The target is an acyltransferase from Treponema.

Target sequence: MRSHRSEYKFKRIFIHFFRPLIENCVFISGFQRAKLFRLIGYKNIGKEVFLGCNAIVCKGVKIGKNCIVGAGSVVTKNLEENSVYAGVPAKKVGEHIL

Starting nanobody, numbered sequentially rather than by an antibody scheme: QVQLQESGGGLVQAGSSLRLACAATGSIFSIYEMGWYRQAPGKQRGMVAIIYSNGETNYADSVKGRFTISRDNAKNTVYLQMNSLKPEDTATYYCHAIILGPRLGRSEPDAYWGQGTQVTVSS

Modelled complex:
Amino acid sequence: MRSHRSEYKFKRIFIHFFRPLIENCVFISGFQRAKLFRLIGYKNIGKEVFLGCNAIVCKGVKIGKNCIVGAGSVVTKNLEENSVYAGVPAKKVGEHIL
Amino acid sequence: QVQLQESGGGLVQAGSSLRLACAATGSIFSIYEMGWYRQAPGKQRGMVAIIYSNGETNYADSVKGRFTISRDNAKNTVYLQMNSLKPEDTATYYCHAIILGPRLGRSEPDAYWGQGTQVTVSS
């Protein structure tokens, strides 16, 4: 009855629908936003990552642990751990030292 | 405790200018970004302008060329100069910042919001 192609189409539509809601939600913290992205399939986002509101993470990009991504940033390349990135495209703007 | 305080909103005619200010006060170790979001009734809160710690800026397309964000690091204050105002700029403007508070134990950065200041642009 159902082909594996229809299951893939449904999964892609589901992610497409929820991704913008997660990106733009002002009621969640940047840590919660990063966690939600990991849950919907962005497995290359490290632990303790803070994603600012309206940040866009391109598919396949790796974000090292303990990074801060500034609000409205567009991440097009892999990010080093323990760093702060911001801008369009995102550039390293500092260290995130605990 | 960290607080953001907005000022400078008001009622103006189309084509006029306003300057908003937002000051961050309290126990602040580091400010990673500051800026402005706005929300009209029935709409989602949307980004207007952000200034990052390295001085780079990001603007919503709808305000590019008309709005300018700037920062006074000595006062932990950002300004939004809003020129050529249009009725569609009518909204509550919220200051937003990502700030690392006091470094007691394991401090975490967080997003902070002001109470909002109303900007109304009449035609």

All structures and effects on binding here are computational predictions, not measurements.

Let's talk about E33W in the binder's CDR1. It is predicted to hurt binding badly, so the starting design remains the parent. E33 lies against target G70 and A71 and hydrogen bonds to the A71 backbone, while the tryptophan candidate has no reliable placement on the target. Such small target residues leave their backbone accessible to a polar partner, and a bulky indole probably cannot fit the same way.

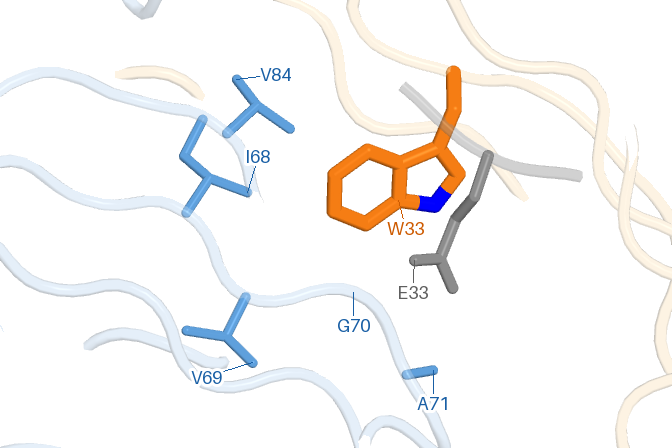
E33W beside target G70 and A71, with the old side chain in gray, the new one in orange and target residues in blue. These views use one predicted model apiece and draw its polar contacts as dashes; the text counts only contacts that most of the models share.

Next is S107R in CDR3. Predicted affinity improves, and this candidate becomes the parent. Both serine and arginine only graze target L98. Nearby, binder P109 trades its contact with target H96 for one with F50. The benefit may come from a small adjustment of the loop, since the arginine shows no clear new interaction of its own.

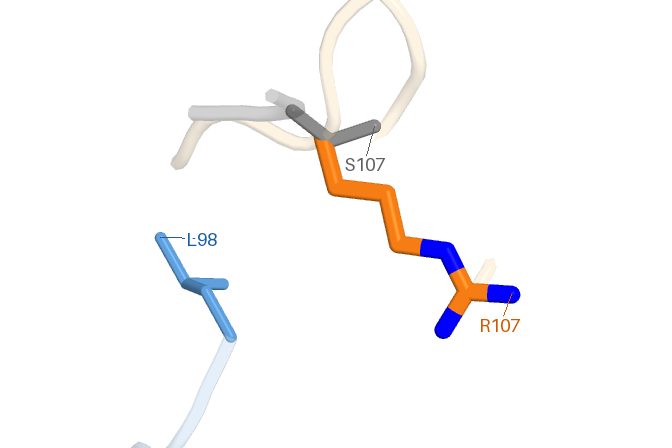
S107R with target L98.

If you make Y52W in CDR2, predicted binding drops sharply, and the parent stays. Y52 rests against target G70, A86 and G87 and hydrogen bonds to the backbone of A71. With tryptophan, the model cannot settle on a binding mode. Tyrosine offers a flat ring tipped with a hydroxyl, and the wider indole likely cannot match that combination of fit and hydrogen bonding.

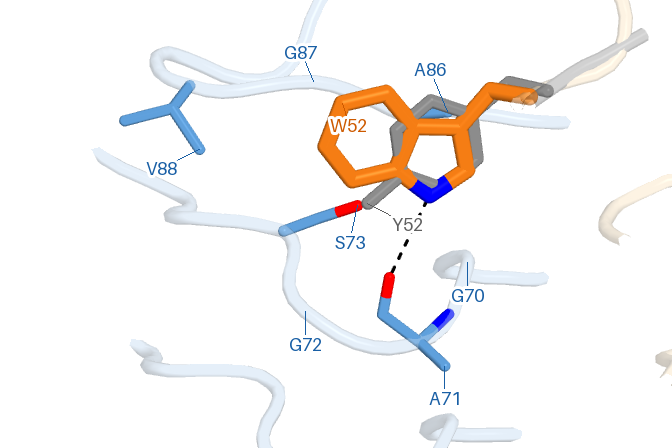
Y52W with target G70, A71, A86 and G87.

In the P109H candidate, modelled recognition of the target is far poorer than in the parent, so the change is dropped. This CDR3 proline sits against target F31, F50 and I68, whereas the histidine version yields no trustworthy complex. A compact, nonpolar ring suits those hydrophobic neighbors. Histidine is larger and more polar, and it also removes proline's restraint on the backbone, any of which could matter.

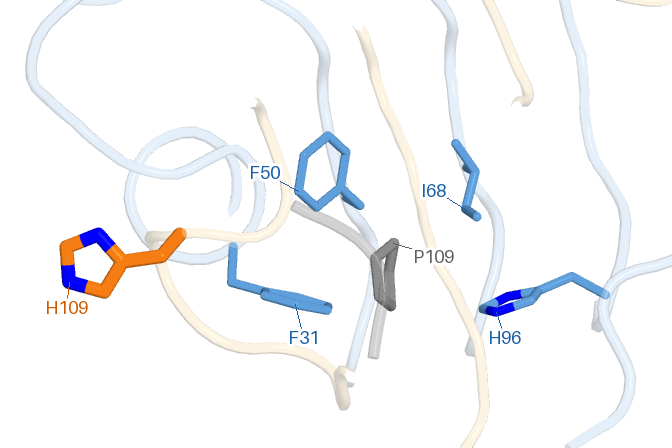
P109H, with the variant laid onto the earlier design's pose, beside target F31, F50, I68 and H96.

The model suggests that L100R, also in CDR3, hinders recognition, and the parent is kept. Leucine only brushes target L98, while arginine makes a hydrogen bond to the backbone of target I97. Elsewhere, though, binder Y37 loses its hydrogen bond to target N54, binder E56 loses its salt bridge to K91, and binder P109 comes off F50. Binder E108 also ends up near the like-charged target E48. The new bond apparently does not pay for these disturbances.

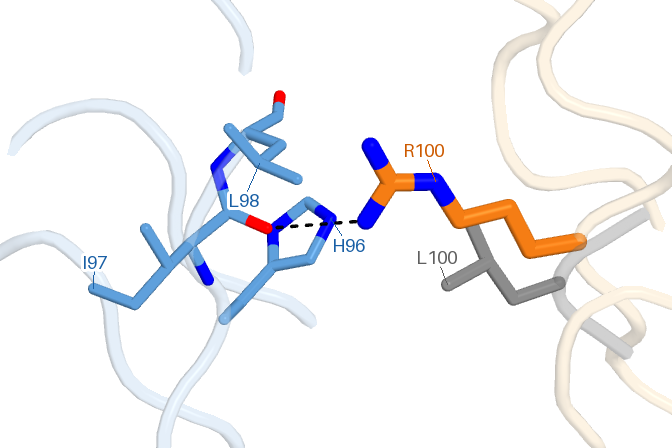
L100R with target H96, I97 and L98.

Should the binder carry N54W in CDR2, its affinity is expected to fall steeply, so the parent stands. The asparagine lies against target V93, and with tryptophan no dependable docking emerges. A hydrophobic ring beside a valine sounds reasonable, but this spot may lack room for one, or the loop may need asparagine to hold its shape.

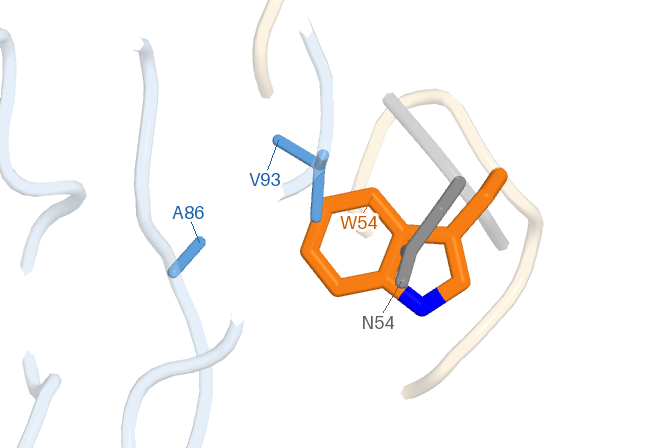
N54W with target A86 and V93.

Now take Y32L, Y52N and P109Y together, one in each CDR. They are predicted to hurt binding severely, and none is kept. In the parent, Y32 covers target I68 and V84, Y52 covers G70, A86 and G87 while bonding to the A71 backbone, and P109 meets F31, F50 and I68. The candidate has no convincing bound arrangement. It swaps aromatic rings for smaller groups and crowds a proline site with tyrosine, but the damage cannot be assigned to any single change.

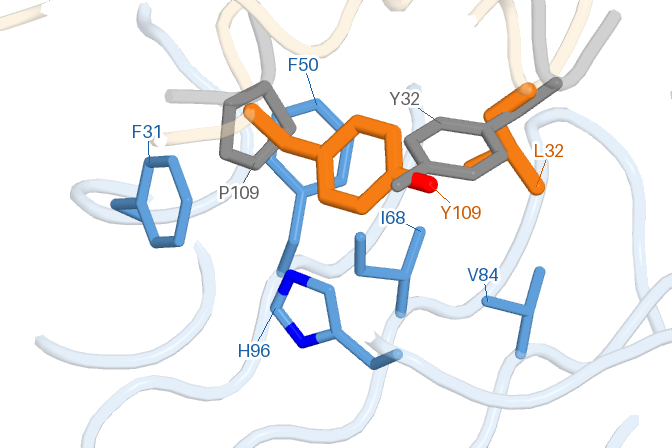
P109Y and Y32L with target F31, F50, I68, V84 and H96.

Next is I98E in CDR3. Predicted affinity worsens greatly, and the parent is unchanged. Binder I98 leans on target F50, while the glutamate candidate cannot be placed with confidence. The likely problem is that a carboxylate gives up water to sit beside a phenyl ring and gets little back, whereas isoleucine is a natural partner there.

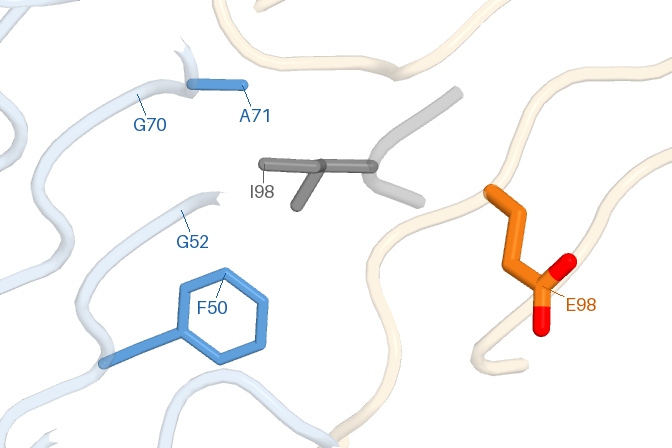
I98E with target F50, G52, G70 and A71.

If you make P102A in CDR3, predicted binding goes up, and this becomes the parent, carrying S107R with it. Neither proline nor alanine here touches the target consistently. Binder E108 even loses its contact with target F31, and P109 its contact with F50, so the contacts don't explain the gain. A less constrained loop is one possibility.

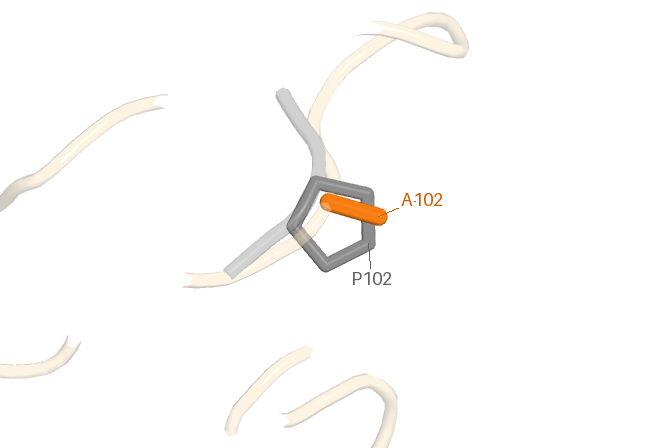
P102A, with no target residue close enough to be drawn.

In the I98Y candidate, computed recognition is much poorer than in the parent, and the change is discarded. Where isoleucine meets target F50, tyrosine meets G87, and the binder docks differently. Tyrosine could in principle pair with a phenylalanine, but it may be too large for this space. Together with I98E, this points to a need for a moderately sized, nonpolar side chain.

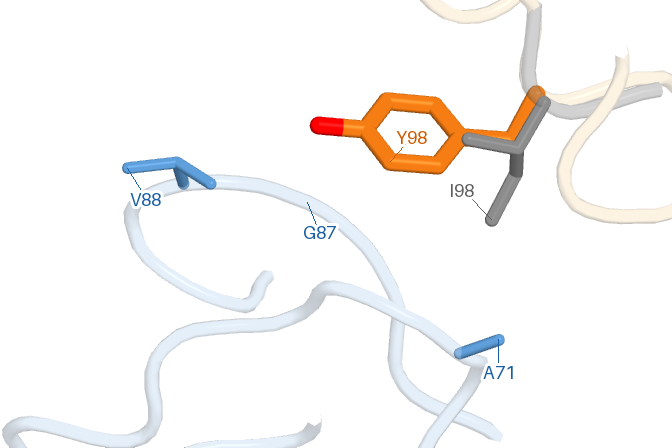
I98Y, with the old binder laid onto the new pose, beside target A71, G87 and V88.

The model suggests that E33R strongly hinders recognition, so glutamate stays. Its fit against target G70 and A71 and its bond to the A71 backbone give way to an unresolved binding mode. Arginine reverses the charge, and like tryptophan it is larger and offers hydrogen bond donors rather than acceptors. Both results fit a tight site that prefers an acceptor.

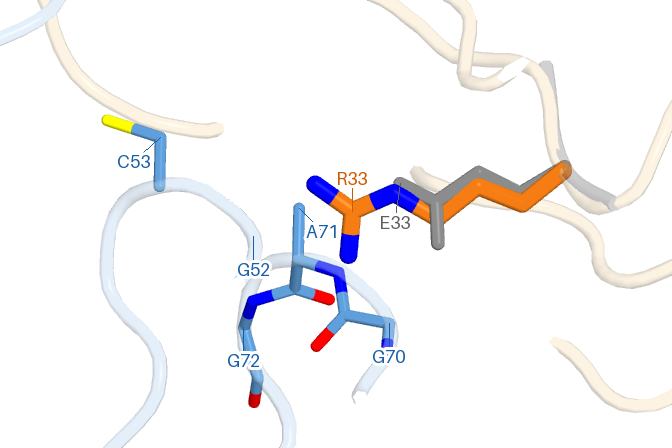
E33R, with the variant laid onto the earlier design's pose, beside target G52, C53, G70, A71 and G72.

Should the binder carry L100F, its affinity is predicted to fall a long way, and the parent is retained. Leucine and phenylalanine both just skim target I97 and L98, so the contacts offer no explanation. Since arginine also fared worse here, larger side chains may interfere with how CDR3 sits.

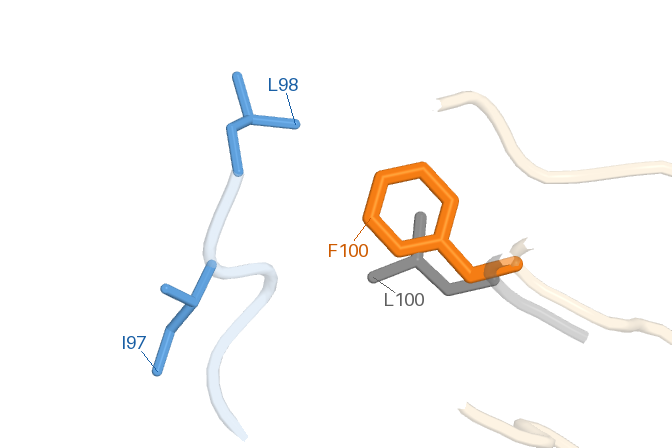
L100F with target I97 and L98.

Let's talk about Y52H. It is predicted to hurt binding heavily and is not carried forward. Tyrosine's contacts with target G70, A71, A86 and G87 are replaced by no reliable complex at all. Histidine is aromatic and can hydrogen bond, but it is shorter, so it probably cannot cover this patch and reach the A71 backbone together.

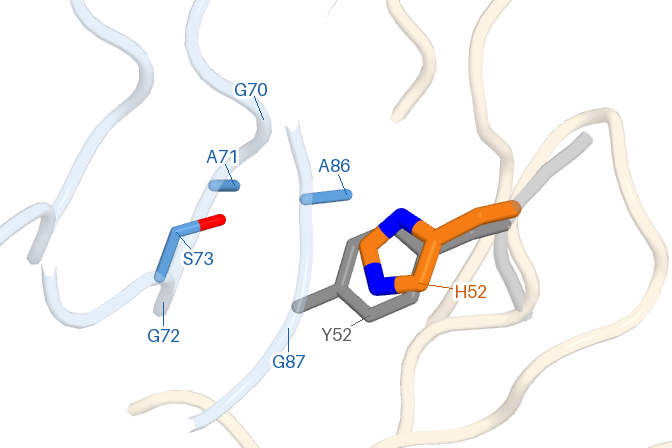
Y52H with target G70, A71, A86 and G87.

Next is Y52S. Predicted affinity worsens markedly, leaving the parent in place. Serine makes only glancing contact with target A86 and V93, without tyrosine's packing or its bond to A71. Binder Y37 also loses its hydrogen bond to target N54, and binder I50 comes away from A71. With tryptophan and histidine faring poorly too, neither a ring nor a hydroxyl seems sufficient without tyrosine's geometry.

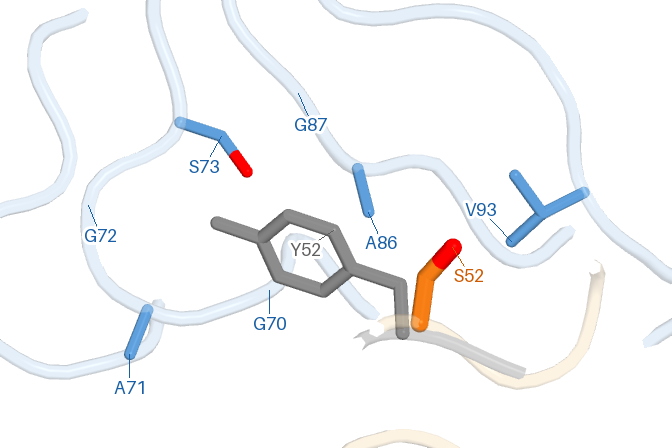
Y52S with target G70, A71, A86, G87 and V93.

If you make N54H, H96R and R107K together in the binder, predicted binding plunges, and all three are dropped. In the parent, binder N54 rests on target V93, binder H96 in CDR3 grazes A71, and R107 now lies against target L98. The candidate finds no credible placement. A ring at 54 echoes N54W, and arginine at 96 could crowd target A71, but this candidate cannot separate the causes.

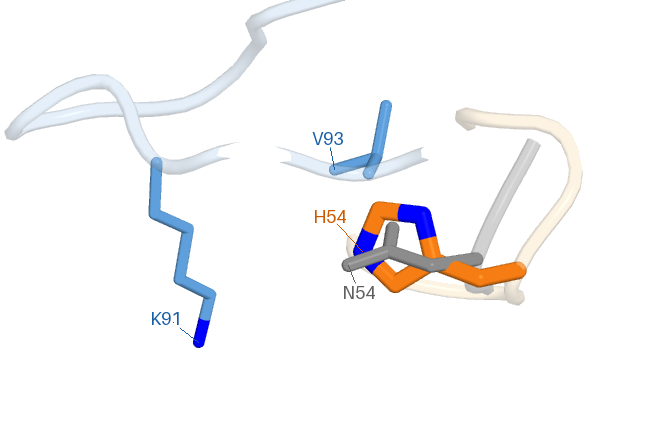
N54H, with the variant laid onto the earlier design's pose, beside target K91 and V93.

In the candidate combining S30R in CDR1 with L104S and E108V in CDR3, predicted recognition is improved over the parent, and all three are kept. Binder S30 has no consistent target contact, whereas R30 hydrogen bonds to the backbone of target E95. Binder Y32 also gains packing and a hydrogen bond with target H96. Positions 104 and 108 make no lasting contact before or after. Arginine's reach plausibly extends the interface, but the two CDR3 changes could contribute indirectly, so the credit stays with the set.

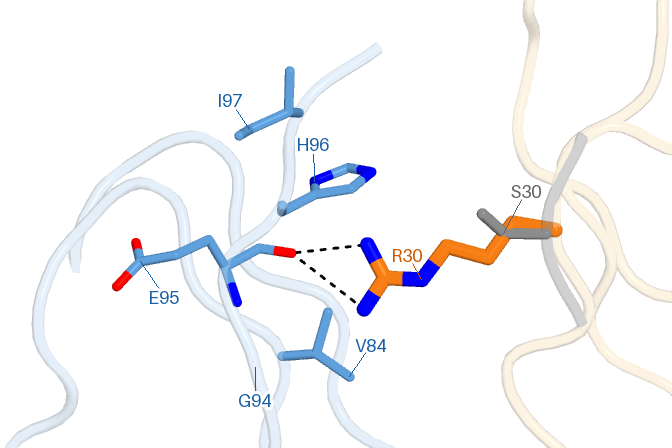
S30R with target V84, G94, E95, H96 and I97.

That candidate is the best overall. It carries S30R, P102A, L104S, S107R and E108V, has a confidently modelled interface, and is predicted to bind far better than the starting design.

Final sequence: QVQLQESGGGLVQAGSSLRLACAATGSIFRIYEMGWYRQAPGKQRGMVAIIYSNGETNYADSVKGRFTISRDNAKNTVYLQMNSLKPEDTATYYCHAIILGARSGRRVPDAYWGQGTQVTVSS

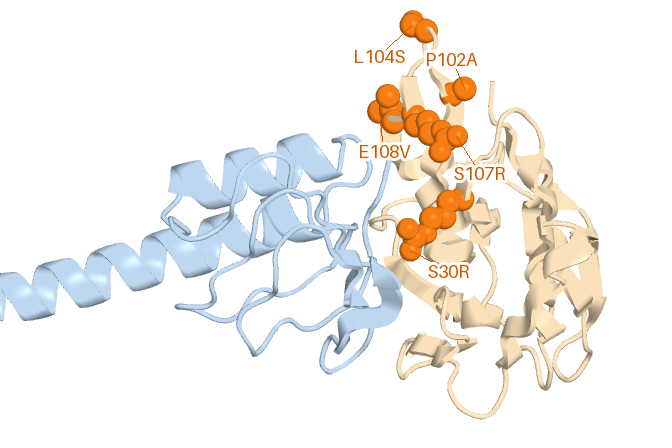
The final complex, with the target in pale blue, the binder in pale orange and side chains that differ from the start as orange spheres.

For this target, the predictions favor a close fit to the small residues G70, A71, A86 and G87, with hydrogen bonds to exposed backbone. On the binder, that means glutamate at 33 and tyrosine at 52, both bonding to target A71. They also favor compact nonpolar side chains on the hydrophobic patch, with binder I98 against target F50 and P109 against F31 and I68. Leucine is preferred at binder position 100, beside target L98, and asparagine at 54, beside V93.

Other contacts in the best model were never tested alone. Binder R30 bonds to the target E95 backbone, Y32 covers I68, V84 and H96, E56 pairs with K91, N58 bonds to the G72 backbone, and I50 meets A71. From the framework, Y37 engages target C53 and N54, while R45 and W113 rest on V26.

The predictions argue against extra bulk at binder positions 33, 54, 98, 100 and 109, against an acid facing target F50, and against replacing Y52 with either larger or smaller residues. They favor keeping that core and exploring CDR1 and CDR3 positions that start with little or no steady target contact, where the gains arise, though L100 shows that a light contact is no guarantee of tolerance.